A tyrosine on a loop stands out at this site, with a proline beside it and arginines nearby. The target is DNA primase from an unclassified Dyella, possibly just one domain, and the binder is an antibody Fv.

Target sequence: MTFRTINESTLPRNWRKRLPRPMDYYPSELRALRRTYPGGIEGHCPFCGDRHRALKVDLRGAERHWRCFACDQQGDIVDFHHRKAGLSFESAVLSLMEMR

Starting Fv: VH: DVQLQESGPSLVKPSQTLSLTCSVTGDSITRSDWSWIRKFPGNRLEYMGYVHSSGSTDYNPSLKSRISITRDTSKNQYYLDLNSVTTEDTATYYCANIPLEYWGQGTLVTVSA VL: DIVLTQSPATLSVTPGNSVSLSCRASQSVFIFLHWYQQKSHESPRLLIKADGSRASGIPSRFSGSGSGTDFTLSINSVETEDFGMYFCQQDLDDSWTFGGGTKLEIK

Computed backbone of the complex, before any changes:
């Protein structure tokens, strides 16, 4: 959480506008992927032992938000990538910008 | 056991509103999501929009300025209104559930002066 | 809009032979592609769901493969009842585009 403040000075300006859309990122990161309506997907949470597609994403959401309803973890696309890839916040942002 | 049936006019004049009804039997419309799809001459299919089980709607961006999908849960029916039609709106109109597993038989609507 | 390009537009086949129908997306749709059949004077029928599985009641001679941008519908040993139009459809974004269709006809 607080490391993001320390490292933001090294990121390009407007980096938040240079991140991929949820629909271009989340589907490749989830196992047991399934479409939900009106504009979402679900899958197994990569951060807990969930086998019930408890991780939910609204692909149309401007905040790029996700939440697991089994372990109650949630965040935006950077939080997801940072945690799943084991990267620092800054490295996760740079990595996501390359996926654009 | 789920059945859908389109009904409405077969001829509509340009600039008018095209209004269609889908009658659903075998399930309550509050338990599923329900859509409209159309097929143009030349076999091109276009998704138009749907009404969610909660009553909220989602529309194809290409139609968002002219389309309205509503429902009447007491009649187990849902409706399509397409405003300001032109001859380019001539098509066979289908109602279908989401995920497009059950379809009505389709109704041809011609837009002509 | 995500454009789906189906090829060939028409495919002539002798019953008993096998065929493959192509659908290519203008950008990745991941697994979110469906296949439909429409015979003359009938409504579309769902064949292949996004997870690659057949819809209820669909014969095992139909199979779907692919992900991302390139998808294939395969029909093993085509039967006379299989002739008609075939459409792919994506539901990743709000446009839910259909392909232009492939007509499967008797050779």
């Amino acid at each position: 959480m607080t490391f993001r403040t320390i490292n933001e000075s090294t990121l390009p300006r407007n980096w938040r506008k240079r991140l991929p859309r949820p629909m271009d990122y989340y589907p490749s990161e989830l196992r047991a992927l399934r479409r939900t309506y009106p504009g979402g997907i679900e899958g197994h949470c990569p951060f807990c032992g969930d086998r019930h597609r408890a991780l939910k994403v609204d692909l149309r959401g401007a905040e790029r938000h996700w939440r697991c309803f089994a372990c109650d973890q949630q965040g935006d696309i950077v939080d997801f990538h940072h945690r799943k890839a084991g990267l620092s916040f800054e490295s996760a942002v740079l990595s996501l910008m390359e996926m654009r | 056991d789920v059945q859908l049936q389109e009904s409405g006019p077969s001829l509509v004049k340009p600039s008018q509103t095209l209004s269609l009804t889908c009658s659903v039997t075998g399930d309550s419309i509050t338990r599923s999501d329900w859509s409209w799809i159309r097929k143009f001459p030349g076999n091109r299919l276009e998704y138009m929009g749907y009404v969610h089980s909660s009553g909220s709607t989602d529309y194809n961006p290409s139609l968002k300025s002219r389309i309205s999908i509503t429902r009447d849960t007491s009649k187990n029916q849902y409706y399509l209104d397409l405003n300001s039609v032109t001859t380019e709106d001539t098509a066979t109109y289908y109602c279908a559930n989401i995920p497009l597993e059950y379809w009505g038989q389709g109704t041809l609507v011609t837009v002509s002066a | 809009d995500i454009v789906l390009t189906q090829s060939p537009a028409t495919l002539s086949v002798t019953p008993g032979n096998s065929v493959s129908l192509s659908c290519r997306a203008s950008q990745s749709v991941f697994i979110f592609l469906h296949w439909y059949q429409q015979k003359s004077h009938e409504s579309p029928r769902l064949l292949i769901k996004a997870d690659g599985s057949r819809a209820s009641g669909i014969p095992s001679r139909f199979s779907g493969s692919g992900s991302g941008t390139d998808f294939t519908l395969s029909i093993n040993s085509v039967e006379t009842e299989d002739f008609g139009m075939y459409f792919c459809q994506q539901d990743l974004d709000d446009s839910w585009t259909f392909g232009g269709g492939t007509k499967l006809e008797i050779k």

Every structure and outcome here is a model's prediction, not a laboratory measurement. Numbering runs sequentially along each chain, without an antibody scheme.

That tyrosine is target Tyr37, which both antibody chains touch. The heavy chain also meets target Pro38 and Arg60, while the light chain reaches Arg35, Leu33 and a helix bearing Met23. The starting Fv is our first reference.

## Heavy-chain 33 and 58

The first design is heavy-chain Asp33Thr + Asp58Leu. Asp33, in CDR-H1, only grazes target Tyr37, while Asp58, in CDR-H2, forms a salt bridge with target Arg60. Predicted affinity is essentially unchanged, so the reference stays. Thr33 still grazes the ring and Leu58 finds no lasting partner, but heavy-chain His52 gains packing and a backbone hydrogen bond with Tyr37, perhaps offsetting the lost bridge.

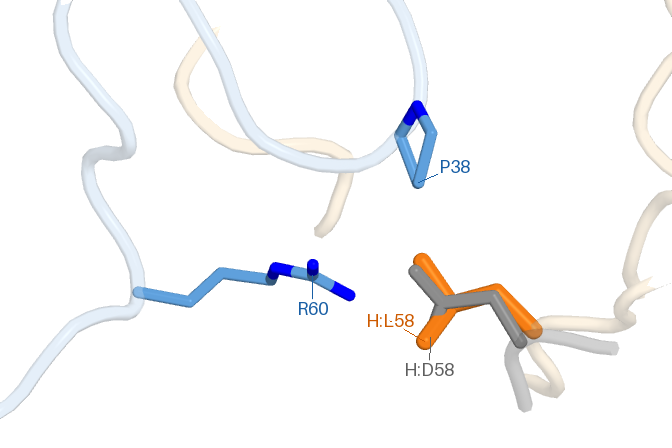
Heavy-chain Asp58Leu near target Pro38 and Arg60, with the old side chain gray, the new one orange and target residues blue. Throughout, dashed lines are the polar contacts of just the one model drawn; the text follows the consensus of the predictions, so the two can differ.

## Light-chain 31 and 91

In light-chain Ile31Tyr + Asp91Glu, the original isoleucine, in CDR-L1, rests on target Leu33. The aspartate, in CDR-L3, pairs with target Arg35 and hydrogen-bonds to its backbone and to Tyr37. The modelled interaction gets weaker. No reliable pose emerges, but both replacements are larger, and either might disturb a close fit.

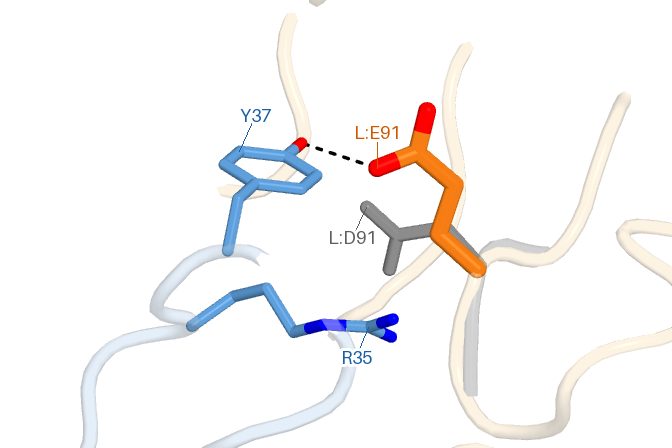
Light-chain Asp91Glu with target Arg35 and Tyr37.

## Heavy-chain 99 and light-chain 30

Next comes heavy-chain Pro99Leu + light-chain Phe30Lys. Pro99, in CDR-H3, brushes target Tyr37, and Phe30 lies against target Met23, Asp24, Pro27 and Ser28. The pair is predicted to destabilize the complex greatly, leaving its arrangement uncertain. Lysine may cover the helix poorly, or the loop may need proline's rigidity.

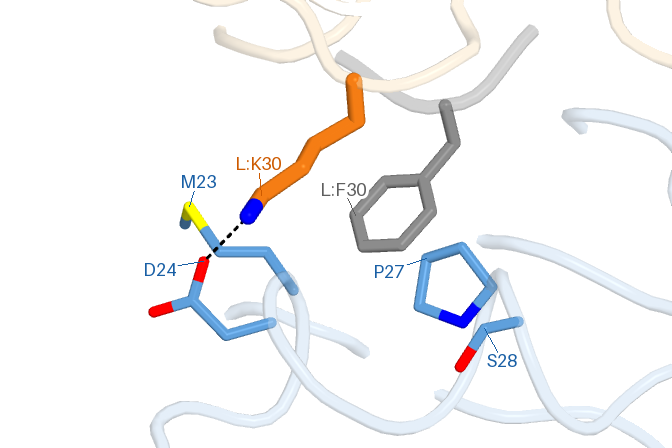
Light-chain Phe30Lys beside target Met23, Asp24, Pro27 and Ser28.

## Heavy-chain 98 and 99

Heavy-chain Ile98Met + Pro99Ser changes CDR-H3, where Ile98 leans on target Tyr37 and Pro99 just reaches it. Predicted affinity is much lower, and the model cannot place the Fv with confidence. Both replacements add flexibility. Pro99 is lost in this design and the previous one, which hints at a structural role without isolating it.

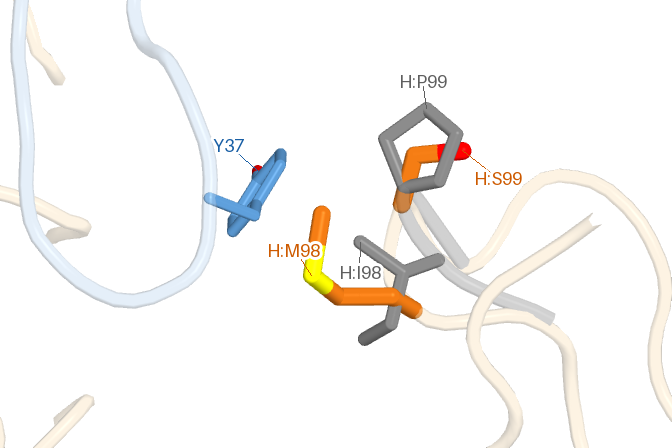
Heavy-chain Ile98Met + Pro99Ser near target Tyr37, laid onto the reference pose.

## Light-chain 30 and 32

Light-chain Phe30Trp + Phe32Trp enlarges two CDR-L1 rings. Phe30 covers the target helix, and Phe32 sits among target Pro27, Leu33, Arg35 and Ile41. The modelled interaction becomes far weaker. Without a trustworthy pose, crowding by one or both indoles is only a guess.

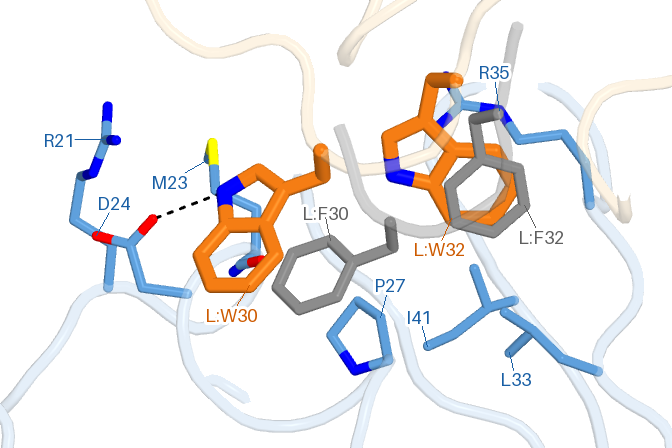
Light-chain Phe30Trp + Phe32Trp with target Arg21, Met23, Asp24, Pro27, Leu33, Arg35 and Ile41.

## Heavy-chain 52 and light-chain 31

Heavy-chain His52Arg + light-chain Ile31Glu puts charges where the histidine meets target Pro38 and the isoleucine meets target Leu33. Predicted affinity drops sharply, and no dependable pose remains. Either charge could be costly against these nonpolar partners, and the new arginine may also be repelled by target Arg60.

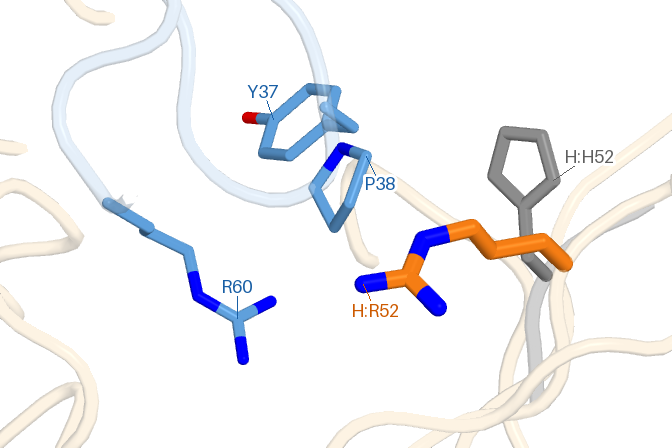
Heavy-chain His52Arg near target Tyr37, Pro38 and Arg60.

## Light-chain 93

Light-chain Asp93Trp replaces a CDR-L3 residue that touches target Met23. This is predicted to destabilize the complex. Tryptophan often suits a methionine neighbour, but here the pose becomes uncertain, possibly because the ring is too bulky.

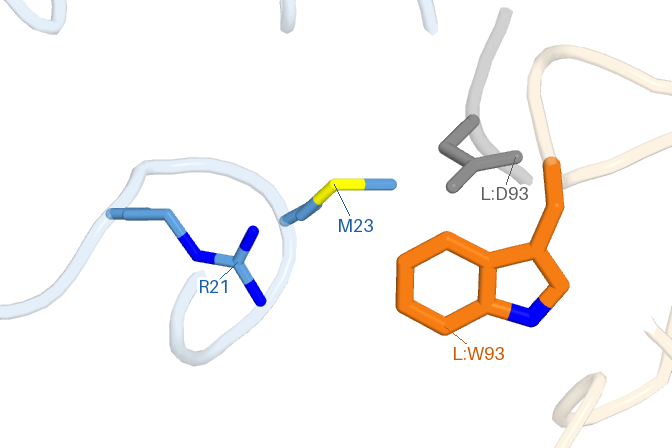
Light-chain Asp93Trp beside target Arg21 and Met23.

## Light-chain 91

Light-chain Asp91Arg reverses the charge of the residue linked to target Arg35 and Tyr37. The modelled interaction gets much weaker. There is no convincing pose to inspect, but a long, positive side chain facing Arg35 would plausibly bring both repulsion and crowding.

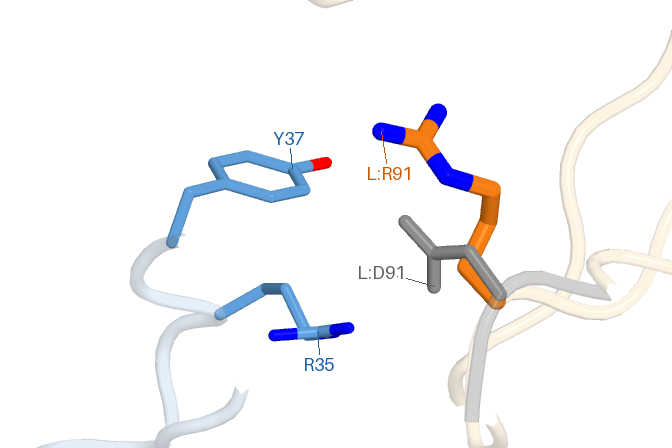
Light-chain Asp91Arg near target Arg35 and Tyr37, laid onto the reference pose.

## Heavy-chain 33 and light-chain 92

In heavy-chain Asp33Asn + light-chain Leu92Tyr, the aspartate skims target Tyr37 and the leucine nestles against target Met23. Predicted affinity is lower, with the pose unresolved. Tyrosine's bulk is a reasonable suspect, though the two replacements cannot be separated.

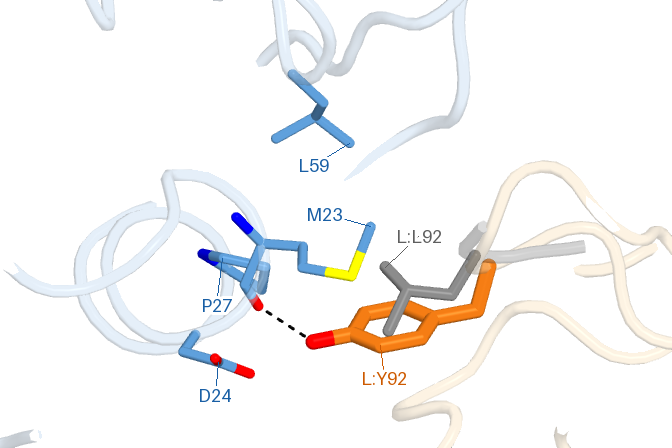
Light-chain Leu92Tyr with target Met23, Asp24, Pro27 and Leu59.

## Heavy-chain 52

Heavy-chain His52Val exchanges the ring resting on target Pro38 for a small, branched side chain. The modelled interaction gets stronger, and this design becomes the reference.

Val52 touches both Tyr37 and Pro38, and heavy-chain Tyr50 now reaches Tyr37 too. In the light chain, Phe32 adds target Arg34, while Asp94 takes over the Arg35 salt bridge from Asp91. A compact nonpolar group probably lets the target loop settle more snugly.

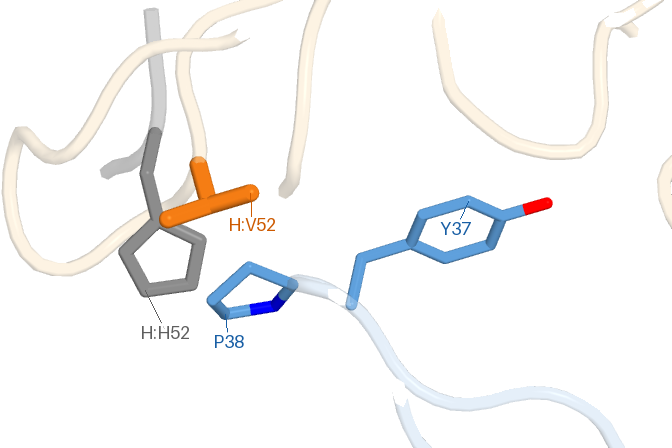
Heavy-chain His52Val with target Tyr37 and Pro38.

## Light-chain 32 and 93

The next design is light-chain Phe32Arg + Asp93Asn. Phe32 now contacts target Leu33, Arg34, Arg35 and Ile41, while Asp93 touches Met23 and hydrogen-bonds to the Arg35 backbone. The pair is predicted to destabilize the complex severely, and no clear pose survives. Losing the phenyl ring while adding positive charge near target arginines seems the likeliest cause.

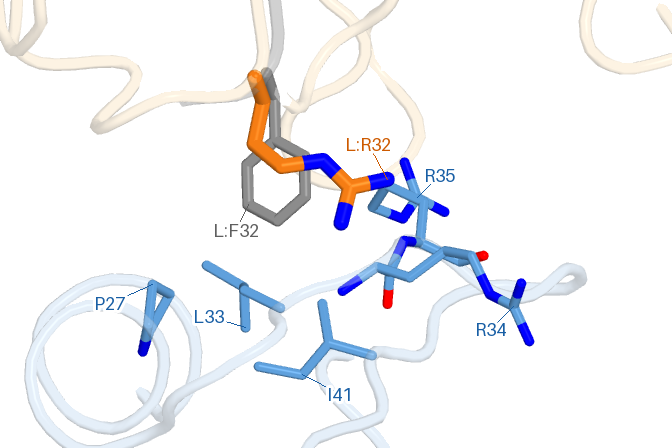
Light-chain Phe32Arg near target Pro27, Leu33, Arg34, Arg35 and Ile41, laid onto the reference pose.

## Heavy-chain 33 and light-chain 93

Heavy-chain Asp33His + light-chain Asp93Thr removes two acids, the first at the edge of target Tyr37, the second touching Met23 and the Arg35 backbone. Predicted affinity is higher, and both replacements enter the reference. His33 packs against Tyr37, while Thr93 keeps Met23 but drops the hydrogen bond. Ring-to-ring contact could explain the gain, as could an uncharged neighbour for the methionine.

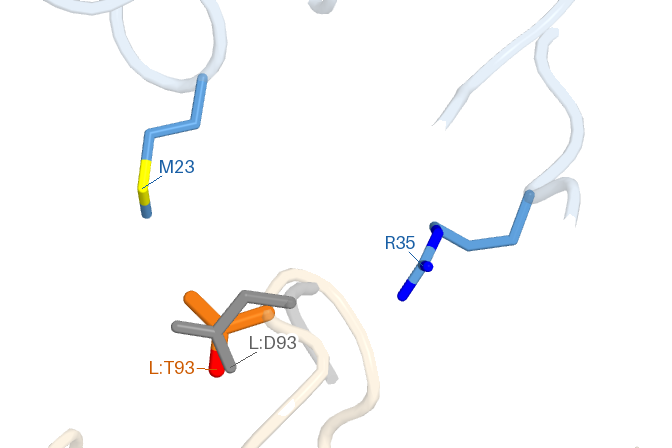
Light-chain Asp93Thr with target Met23 and Arg35.

## Light-chain 93 and 94

Light-chain Thr93Ala + Asp94Gly trims CDR-L3. Thr93 touches target Met23, while Asp94 bridges to Arg35 and Arg60 and hydrogen-bonds to the Gly39 backbone. The modelled interaction weakens. Neither new residue holds a lasting contact, and light-chain Trp96 loses a hydrogen bond to target Tyr37. The missing carboxylate probably matters most, although it is not tested alone here.

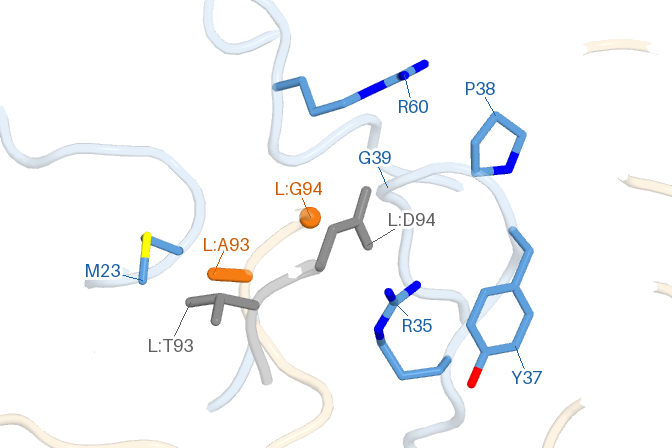
Light-chain Thr93Ala + Asp94Gly with target Met23, Arg35, Tyr37, Pro38, Gly39 and Arg60.

## Light-chain 94

Light-chain Asp94Arg changes only the acid linking target Arg35, Arg60 and Gly39. Predicted affinity is far lower, and the Fv has no well-defined placement. An arginine between two others presumably turns attraction into repulsion, consistent with a need for negative charge here.

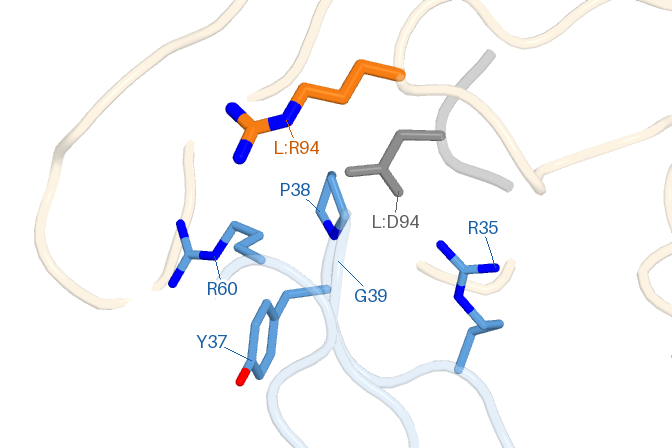
Light-chain Asp94Arg near target Arg35, Tyr37, Pro38, Gly39 and Arg60.

## Heavy-chain 58 and 98

Heavy-chain Asp58Glu + Ile98Val lengthens the acid paired with target Arg60 and shortens the side chain on target Tyr37. Together they are predicted to stabilize the complex, and both are carried forward.

Glu58 keeps the bridge and adds packing on Pro38, while Val98 still touches Tyr37. Light-chain Asp91 regains its Arg35 bridge and packs on Tyr37, and light-chain Asp94 meets Pro38. Heavy-chain Val52 loses its Tyr37 contact, and light-chain Trp96 its hydrogen bond there. The loop seems to reseat, and either replacement could be responsible.

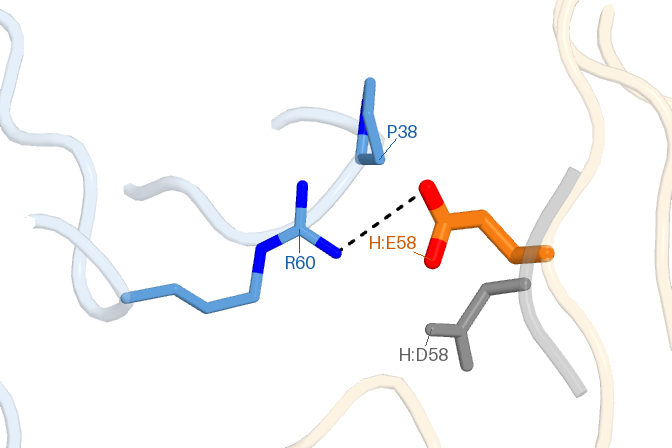
Heavy-chain Asp58Glu with target Pro38 and Arg60.

## What this target wants

The best design carries heavy-chain Asp33His + His52Val + Asp58Glu + Ile98Val and light-chain Asp93Thr. Its interface is confidently modelled, and its predicted affinity is far higher than at the start.

Final Fv: VH: DVQLQESGPSLVKPSQTLSLTCSVTGDSITRSHWSWIRKFPGNRLEYMGYVVSSGSTEYNPSLKSRISITRDTSKNQYYLDLNSVTTEDTATYYCANVPLEYWGQGTLVTVSA VL: DIVLTQSPATLSVTPGNSVSLSCRASQSVFIFLHWYQQKSHESPRLLIKADGSRASGIPSRFSGSGSGTDFTLSINSVETEDFGMYFCQQDLTDSWTFGGGTKLEIK

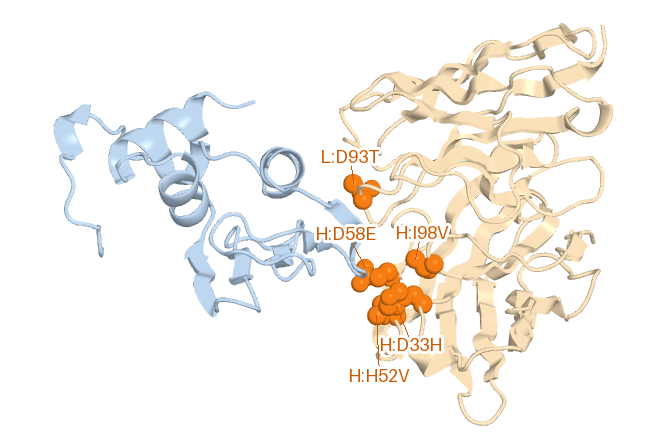
The final complex, with the target pale blue, the binder pale orange and side chains that differ from the start as orange spheres.

The predictions favor surrounding target Tyr37 and Pro38 with rings and compact nonpolar groups: heavy-chain His33, Tyr50, Val52 and Val98, and light-chain Trp96. They favor acids facing Arg35 and Arg60, above all light-chain Asp91 and Asp94. Heavy-chain Glu58 fits this pattern, though one design loses the acid there at no net predicted cost. Light-chain Phe30, Ile31, Phe32 and Leu92 supply hydrophobic cover for the target's helix and strands.

The predictions disfavor positive charge at light-chain 91 or 94 and tryptophan at light-chain 93. Paired replacements also caution, less conclusively, against enlarging or charging the light chain's hydrophobic contacts, or giving up heavy-chain Pro99.